# Interface edits in a minibinder against a DUF2023 protein

The target is a bacterial DUF2023 domain-containing protein.

Target sequence: MEVFVHHIYEYEKGIRNLVLHTTSDENMHLIIGKLNNRGIAYKIYEIGRGRINVFFGSPECVEVIERIGKRNLVDYTPEEDFMLGIMLGYDRRRQCERYLNLKNSFSKTA

Starting binder: SDEEFEKYLESLDKEELVEVKIKLLKEIIEILRKIADNEGDKEALIKKLDEKLDRFDIFMQFLARRRKKNQ

The predicted pose of the binder on its target:
């Protein structure tokens, strides 16, 4: 919960526009309560084994997550993975390299 | 310009801002696809990619500033 509260602080200060927080589903009601009290948009996916992925942040970012509509990140396409990484605020160069590497692996197998 | 882009963003409602974000992401992804598929001039594509990434950063900073104003 300390990490989750710190991420809320970072979002409200404008340091982050989208956060992905992975935690036990035991925390779901507390997380929903805190996000609702602060008027922060979110989408929660149950990912099995008592775990949840909580996406929260700007409504614009959360809507992109909802349009992807996939419970598990392993099912994201290279394009969806890129969109997520950029929205999470990861290093732009690293995300571009990651995308190109994923596409090059597919080219090699052909 | 960056100032003109920010002024444009200020005129948009939430749904319109979502569409702008999706459009920017799709443009960036299309450039990356062309680089990966060796379509066109790679140096020109990389320059265009950098320009689009900078614009996306301006957009995301705009959202962060708007959030601070509303507090």
């Amino acid at each position: 919960m300390e990490v989750f509260v710190h991420h809320i602080y970072e979002y409200e200060k404008g340091i982050r526009n989208l956060v992905l927080h992975t935690t036990s589903d035991e925390n779901m009601h507390l997380i929903i309560g805190k996000l609702n009290n602060r008027g922060i948009a979110y989408k929660i996916y149950e990912i099995g084994r008592g775990r949840i992925n909580v996406f929260f942040g700007s409504p614009e970012c959360v809507e992109v997550i909802e349009r992807i509509g996939k419970r598990n990140l392993v099912d994201y396409t290279p394009e969806e993975d890129f969109m997520l990484g950029i929205m999470l605020g990861y290093d732009r160069r690293r995300q571009c390299e990651r995308y190109l590497n994923l596409k090059n692996s597919f080219s090699k197998t052909a | 310009s960056d100032e003109e882009f920010e002024k444009y963003l200020e005129s948009l409602d939430k749904e319109e801002l979502v569409e702008v974000k999706i459009k920017l992401l799709k443009e960036i992804i299309e450039i990356l696809r062309k680089i990966a598929d060796n379509e066109g001039d790679k140096e020109a594509l990389i320059k265009k990619l950098d320009e689009k990434l900078d614009r996306f950063d301006i957009f995301m900073q705009f959202l962060a500033r708007r959030r601070k104003k509303n507090q």

All structures and all effects of the edits are inferred from computational predictions rather than measured.

## I22->T and L63->M

Binder I22, in helix 2, rests against target R67, and binder L63, in helix 3, against target E60. The variant is a poorer predicted binder, so the starting design remains the parent. No reliable pose emerges to explain the loss or separate the edits.

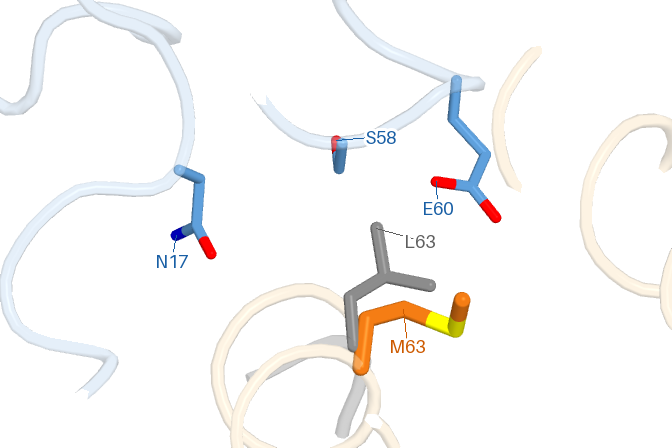
Binder L63->M with target N17, S58 and E60, showing the old side chain in gray, the new in orange and target residues in blue. Dashes in these pictures mark polar contacts in a single prediction; a bond that most other predictions lack is treated as absent in the text.

## F56->Y

Binder F56, in helix 3, lies against target I86. Predicted affinity is essentially unchanged, and the edit is not kept. Tyrosine preserves the contact, suggesting that its hydroxyl is tolerated but adds little.

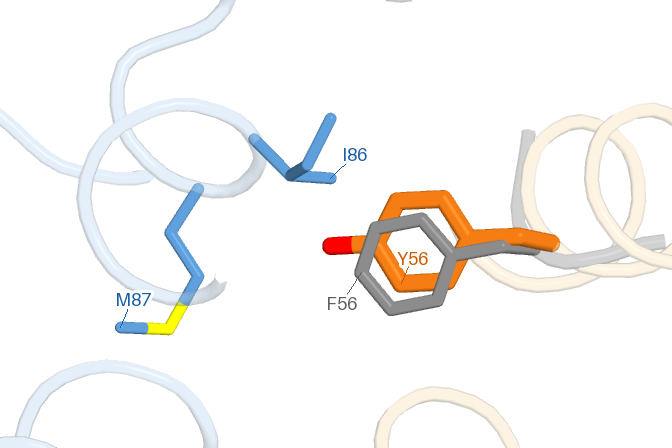
Binder F56->Y with target I86 and M87.

## K68->E

Binder K68, in helix 3, has no consistent partner on the target. Reversing its charge is predicted to be harmless, and the parent stands. The glutamate only grazes target K13, which may explain the indifference. Elsewhere, binder L53 gains a backbone hydrogen bond to target R92, while binder I35 leaves target L100.

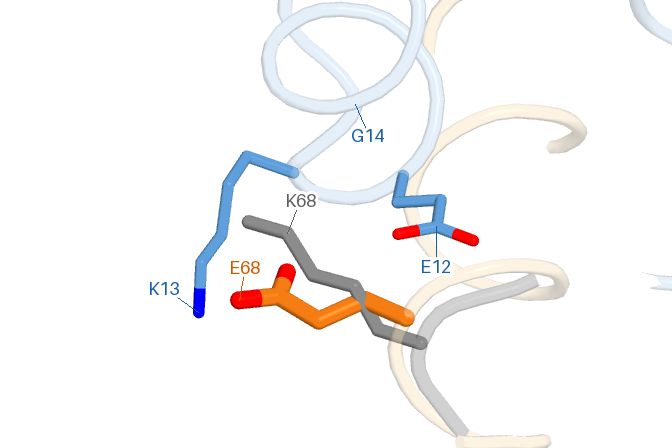
Binder K68->E with target E12, K13 and G14.

## I28->A

Binder I28, in helix 2, sits against target F82. The variant ranks higher and becomes the parent. Alanine only brushes that ring, while binder I22 gains contact with target V64. Less bulk may let helix 2 settle more favorably.

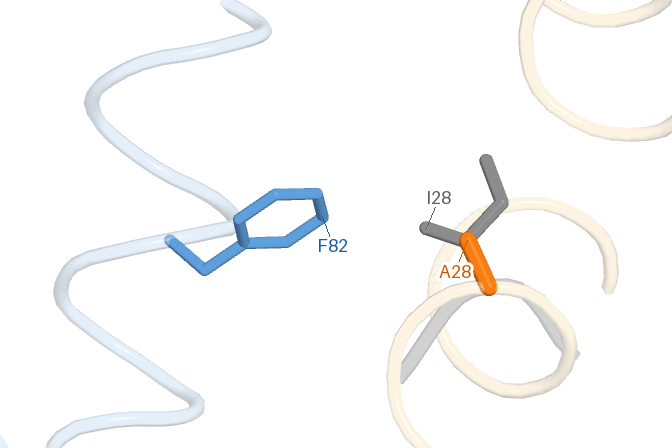
Binder I28->A with target F82.

## M60->L

From helix 3, binder M60 reaches target N17 and C61. Predicted affinity decreases, and methionine stays. Leucine keeps target N17 but misses C61, and binder I22 loses target V64. The branched side chain probably lacks methionine's flexible reach.

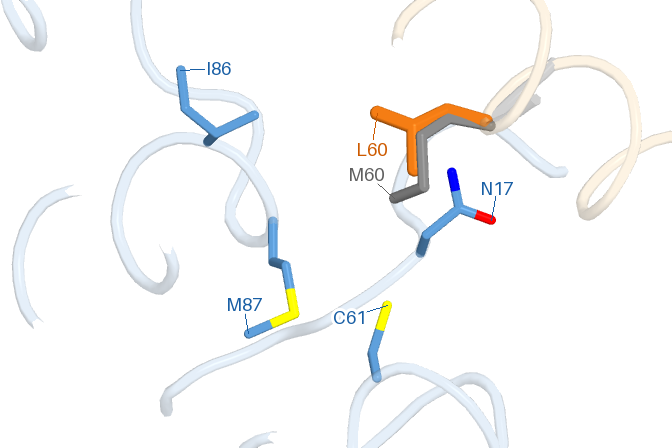
Binder M60->L with target N17, C61, I86 and M87.

## L32->V

Binder L32, in helix 2, meets a hydrophobic patch formed by target F82, C96, Y99 and L100. The edit is predicted to impair binding severely and is dropped. The binder can no longer be placed reliably, so the reason is uncertain, but this parent may depend on leucine's extra length.

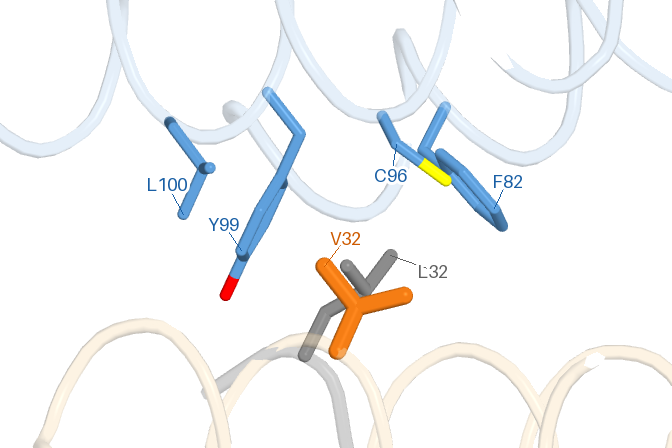
Binder L32->V with target F82, C96, Y99 and L100.

## L53->F, F56->Y and A64->K

Along binder helix 3, L53 touches target R92, F56 touches target I86, and A64 touches target G14. Predicted affinity increases greatly, and all three edits are carried forward.

Binder F53 now spans target F82, I86, R92 and C96, while the other edited positions keep their partners. The gain comes despite lost interactions: binder L17 with target E60, the salt bridge from binder D54 to target R92, and the hydrogen bond from binder R67 to the target R16 backbone. A ring filling a largely nonpolar pocket is a plausible cause, although this variant does not isolate it.

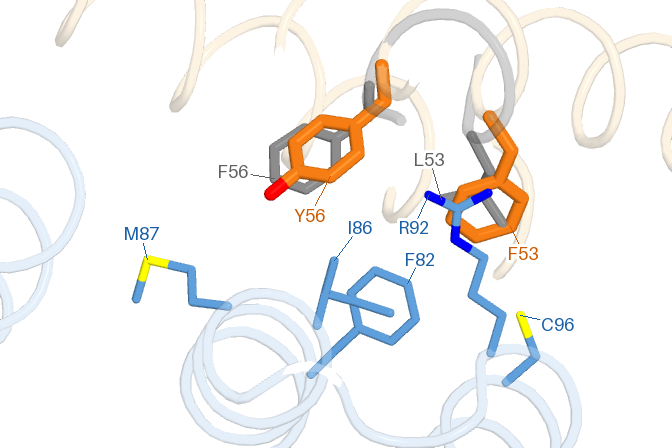
Binder L53->F and F56->Y with target F82, I86, M87, R92 and C96.

## R33->K, D57->A and Q71->N

Binder R33, in helix 2, grazes target Y99, and binder D57, in helix 3, forms a salt bridge with target R92. The binder's terminal Q71 makes no lasting contact. The variant ranks lower and is discarded. Binder K33 lies against target E79 and Y99, but neither A57 nor N71 engages the target. The lost salt bridge may be responsible, though the edits are not tested separately.

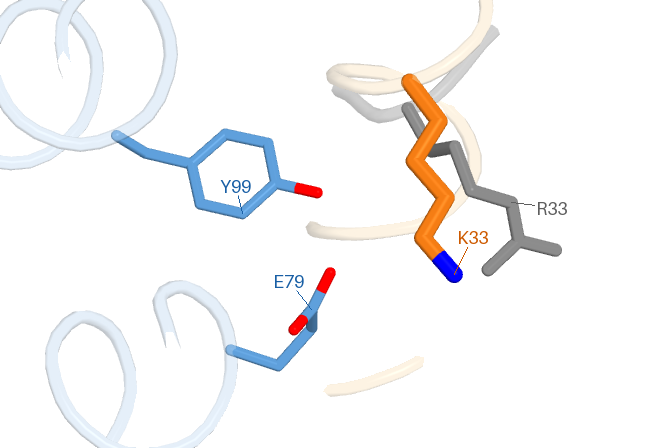
Binder R33->K with target E79 and Y99.

## E19->F and L63->A

Binder E19, in helix 2, forms a salt bridge with target R67, and binder L63 leans on target E60. Together the edits are predicted to be harmful, and neither is kept. The phenylalanine finds no stable partner and the alanine scarcely reaches target E60, although binder K21 gains target M87. Lost charge pairing, reduced packing or both could account for the decline.

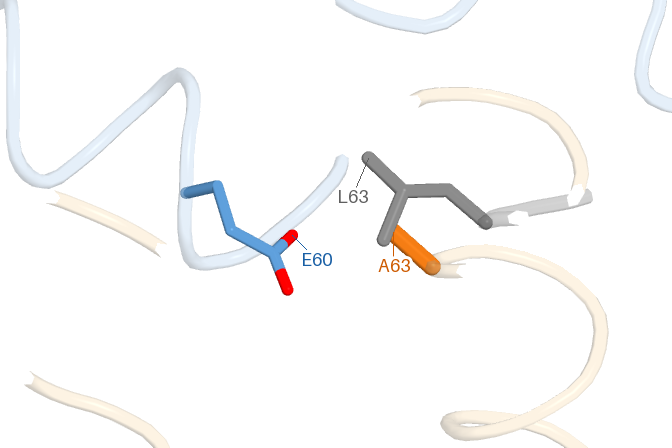
Binder L63->A with target E60.

## A36->G

Binder A36, in helix 2, makes marginal contact with target L100 and K103. This variant is a better predicted binder and replaces the parent. Glycine only skims target L100, and binder I29 loses target M83. These contacts do not explain the improvement.

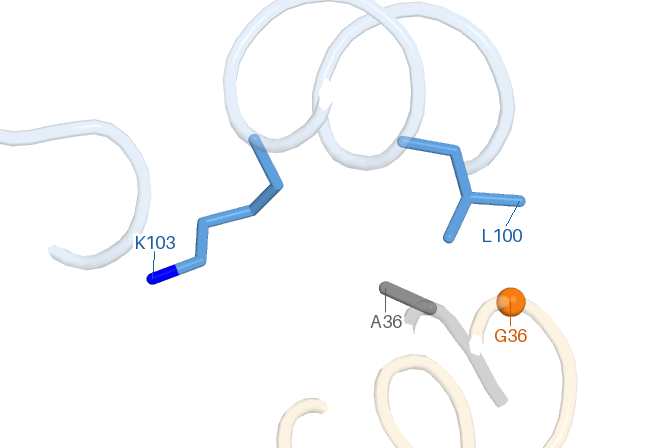
Binder A36->G with target L100 and K103.

## F53->L

Binder F53 sits among target F82, I86, R92 and C96. Restoring leucine sharply decreases predicted affinity, so phenylalanine stays. Leucine touches only target R92, and the returning salt bridge between that arginine and binder D54 does not compensate. This reversion isolates position 53 and supports the inference that filling the pocket drives the earlier gain.

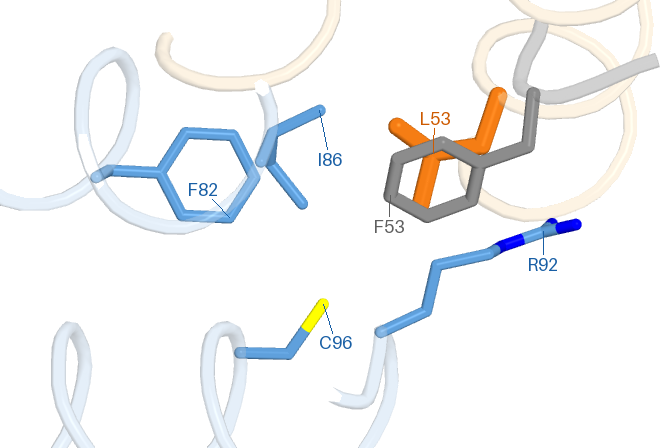
Binder F53->L with target F82, I86, R92 and C96.

## I29->V and F53->Y

Binder I29, in helix 2, contacts target E79, F82 and Y99, while binder F53 occupies the neighboring pocket. The variant ranks far lower and is set aside. Valine keeps the same partners, but tyrosine retains only target R92. The cost of burying a hydroxyl among nonpolar groups is a likely reason, although valine may contribute.

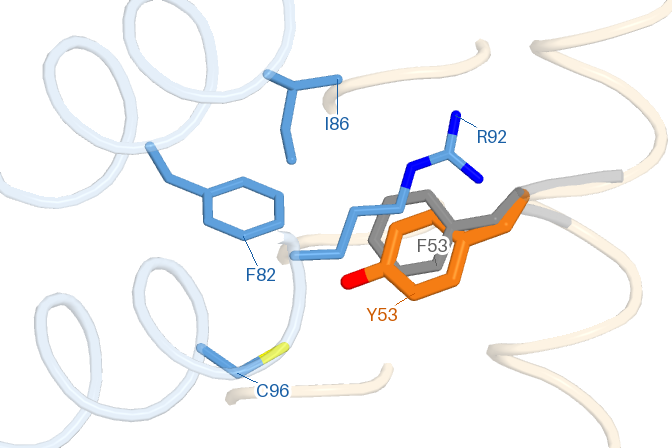
Binder F53->Y with target F82, I86, R92 and C96.

## E19->D, L32->K and G36->H

In binder helix 2, E19 pairs with target R67, L32 covers target F82, C96, Y99 and L100, and G36 brushes target L100. The result is a much poorer predicted binder, leaving the parent in place.

The pose changes. Binder D19 forms salt bridges with target R49 and R51, while binder K32 hydrogen-bonds to the target G89 backbone and lies against target Y90. Binder H36 has no persistent contact. A charge facing the hydrophobic patch may disfavor the original pose, but the other edits could also matter.

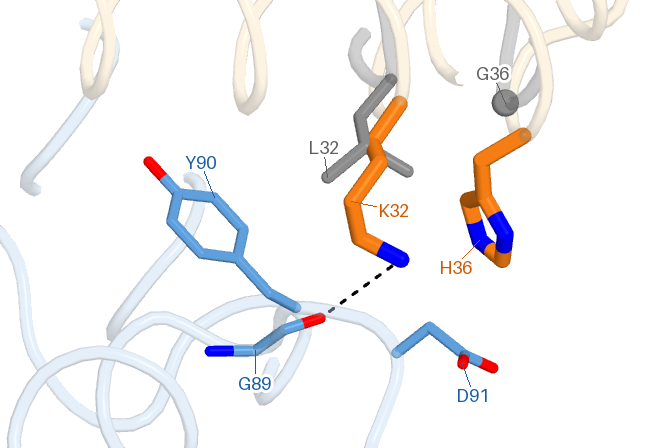
Binder L32->K and G36->H with target G89, Y90 and D91, with the parent superimposed on the new pose.

## K14->S and L63->I

Binder K14, in helix 2, lightly touches target P59, and binder L63 rests on target E60. The pair is predicted to improve binding and is adopted. Serine makes no regular contact, and isoleucine stays against target E60. Binder K21 gains a salt bridge to that glutamate, and binder R67 a hydrogen bond to target S58. A small local adjustment may underlie the gain, which cannot be assigned to either edit.

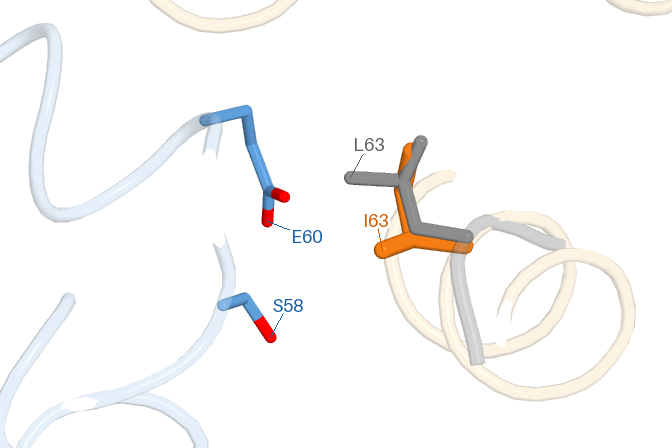
Binder L63->I with target S58 and E60.

## E19->R and F53->L

Binder E19 pairs with target R67, and binder F53 contacts target F82, I86, R92 and C96. Predicted affinity decreases steeply, and both edits are rejected. The new arginine loses the salt bridge, and leucine again reaches only target R92, which regains its bridge to binder D54. Binder R67 trades its hydrogen bond to target S58 for one to the target Y11 backbone. Given its earlier effect, F53->L could suffice, and repulsion between like charges may add to it.

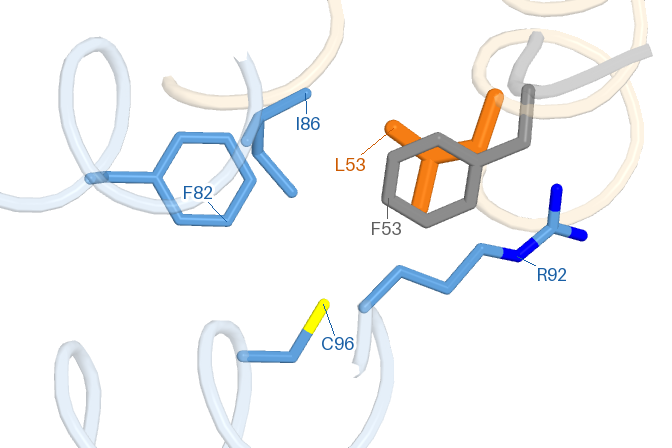
Binder F53->L with target F82, I86, R92 and C96.

## K21->L, L32->V and F59->L

Binder K21, in helix 2, touches target E60, C61 and M87, forming a salt bridge with the glutamate. Binder L32 meets target F82, C96 and Y99, and binder F59, in helix 3, grazes target E60. The combination ranks higher and becomes the parent.

Binder L21 contacts target E60, C61 and V64, binder V32 contacts target C96, Y99 and L100, and binder L59 has no regular partner. Binder S14 gains a hydrogen bond to target E60, and binder A28 and M60 settle against target F82 and C61, respectively. Binder R67 loses target S58.

L32->V alone is predicted to be very harmful in an earlier parent, so its effect appears to depend on context. Binder F53, which now covers target F82, or the accompanying edits may make the shorter side chain acceptable.

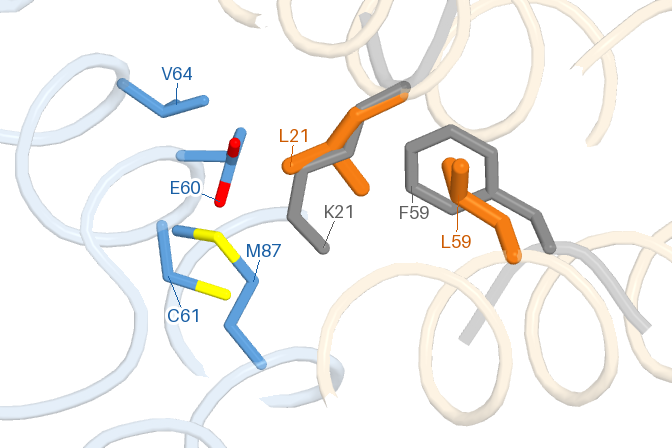
Binder K21->L and F59->L with target E60, C61, V64 and M87.

## R67->S

Binder R67, in helix 3, lies against target Y11 and hydrogen-bonds to it. The variant ranks about level with the parent, which is retained. Serine loses these interactions, while binder V18 gains contact with target R67. The link to target Y11 thus appears dispensable or readily offset.

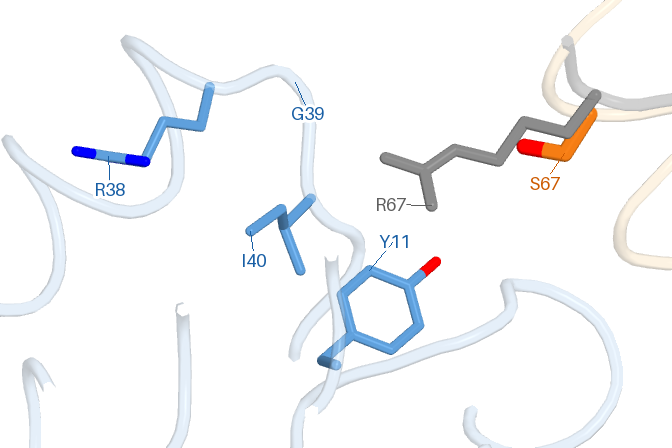
Binder R67->S with target Y11, R38, G39 and I40.

## The final design and what the target favors

The best design is the parent produced by K21->L, L32->V and F59->L. It also carries K14->S, I28->A, A36->G, L53->F, F56->Y, L63->I and A64->K. It ranks far above the start, and its interface is predicted with confidence.

Final binder: SDEEFEKYLESLDSEELVEVLIKLLKEAIEIVRKIGDNEGDKEALIKKLDEKFDRYDILMQFIKRRRKKNQ

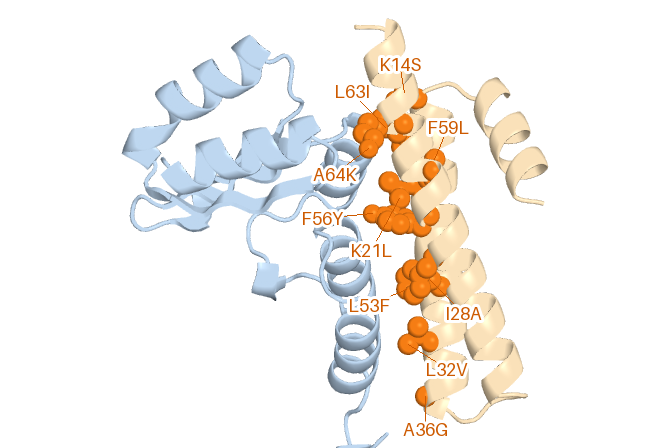
The final complex, with the target in pale blue, the binder in pale orange and side chains that differ from the start as orange spheres.

The predictions most clearly favor phenylalanine at binder position 53, set among target F82, I86, R92 and C96. Around it, binder L25, I29, V32 and Y56 cover the largely hydrophobic surface, and small residues are preferred at 28 and 36. Near target C61, methionine is favored over leucine at binder position 60, and leucine is accommodated at 21. Acidic binder residues at 19 and 57, paired with target R67 and R92, appear worth keeping, though that evidence comes from combined edits. Binder positions 67 and 68 tolerate the changes tried.

The predictions disfavor leucine at binder position 53, and probably also tyrosine there and a charge at 32. Shortening position 32 to valine is acceptable only in a suitable background, so it needs to be judged together with the surrounding interface.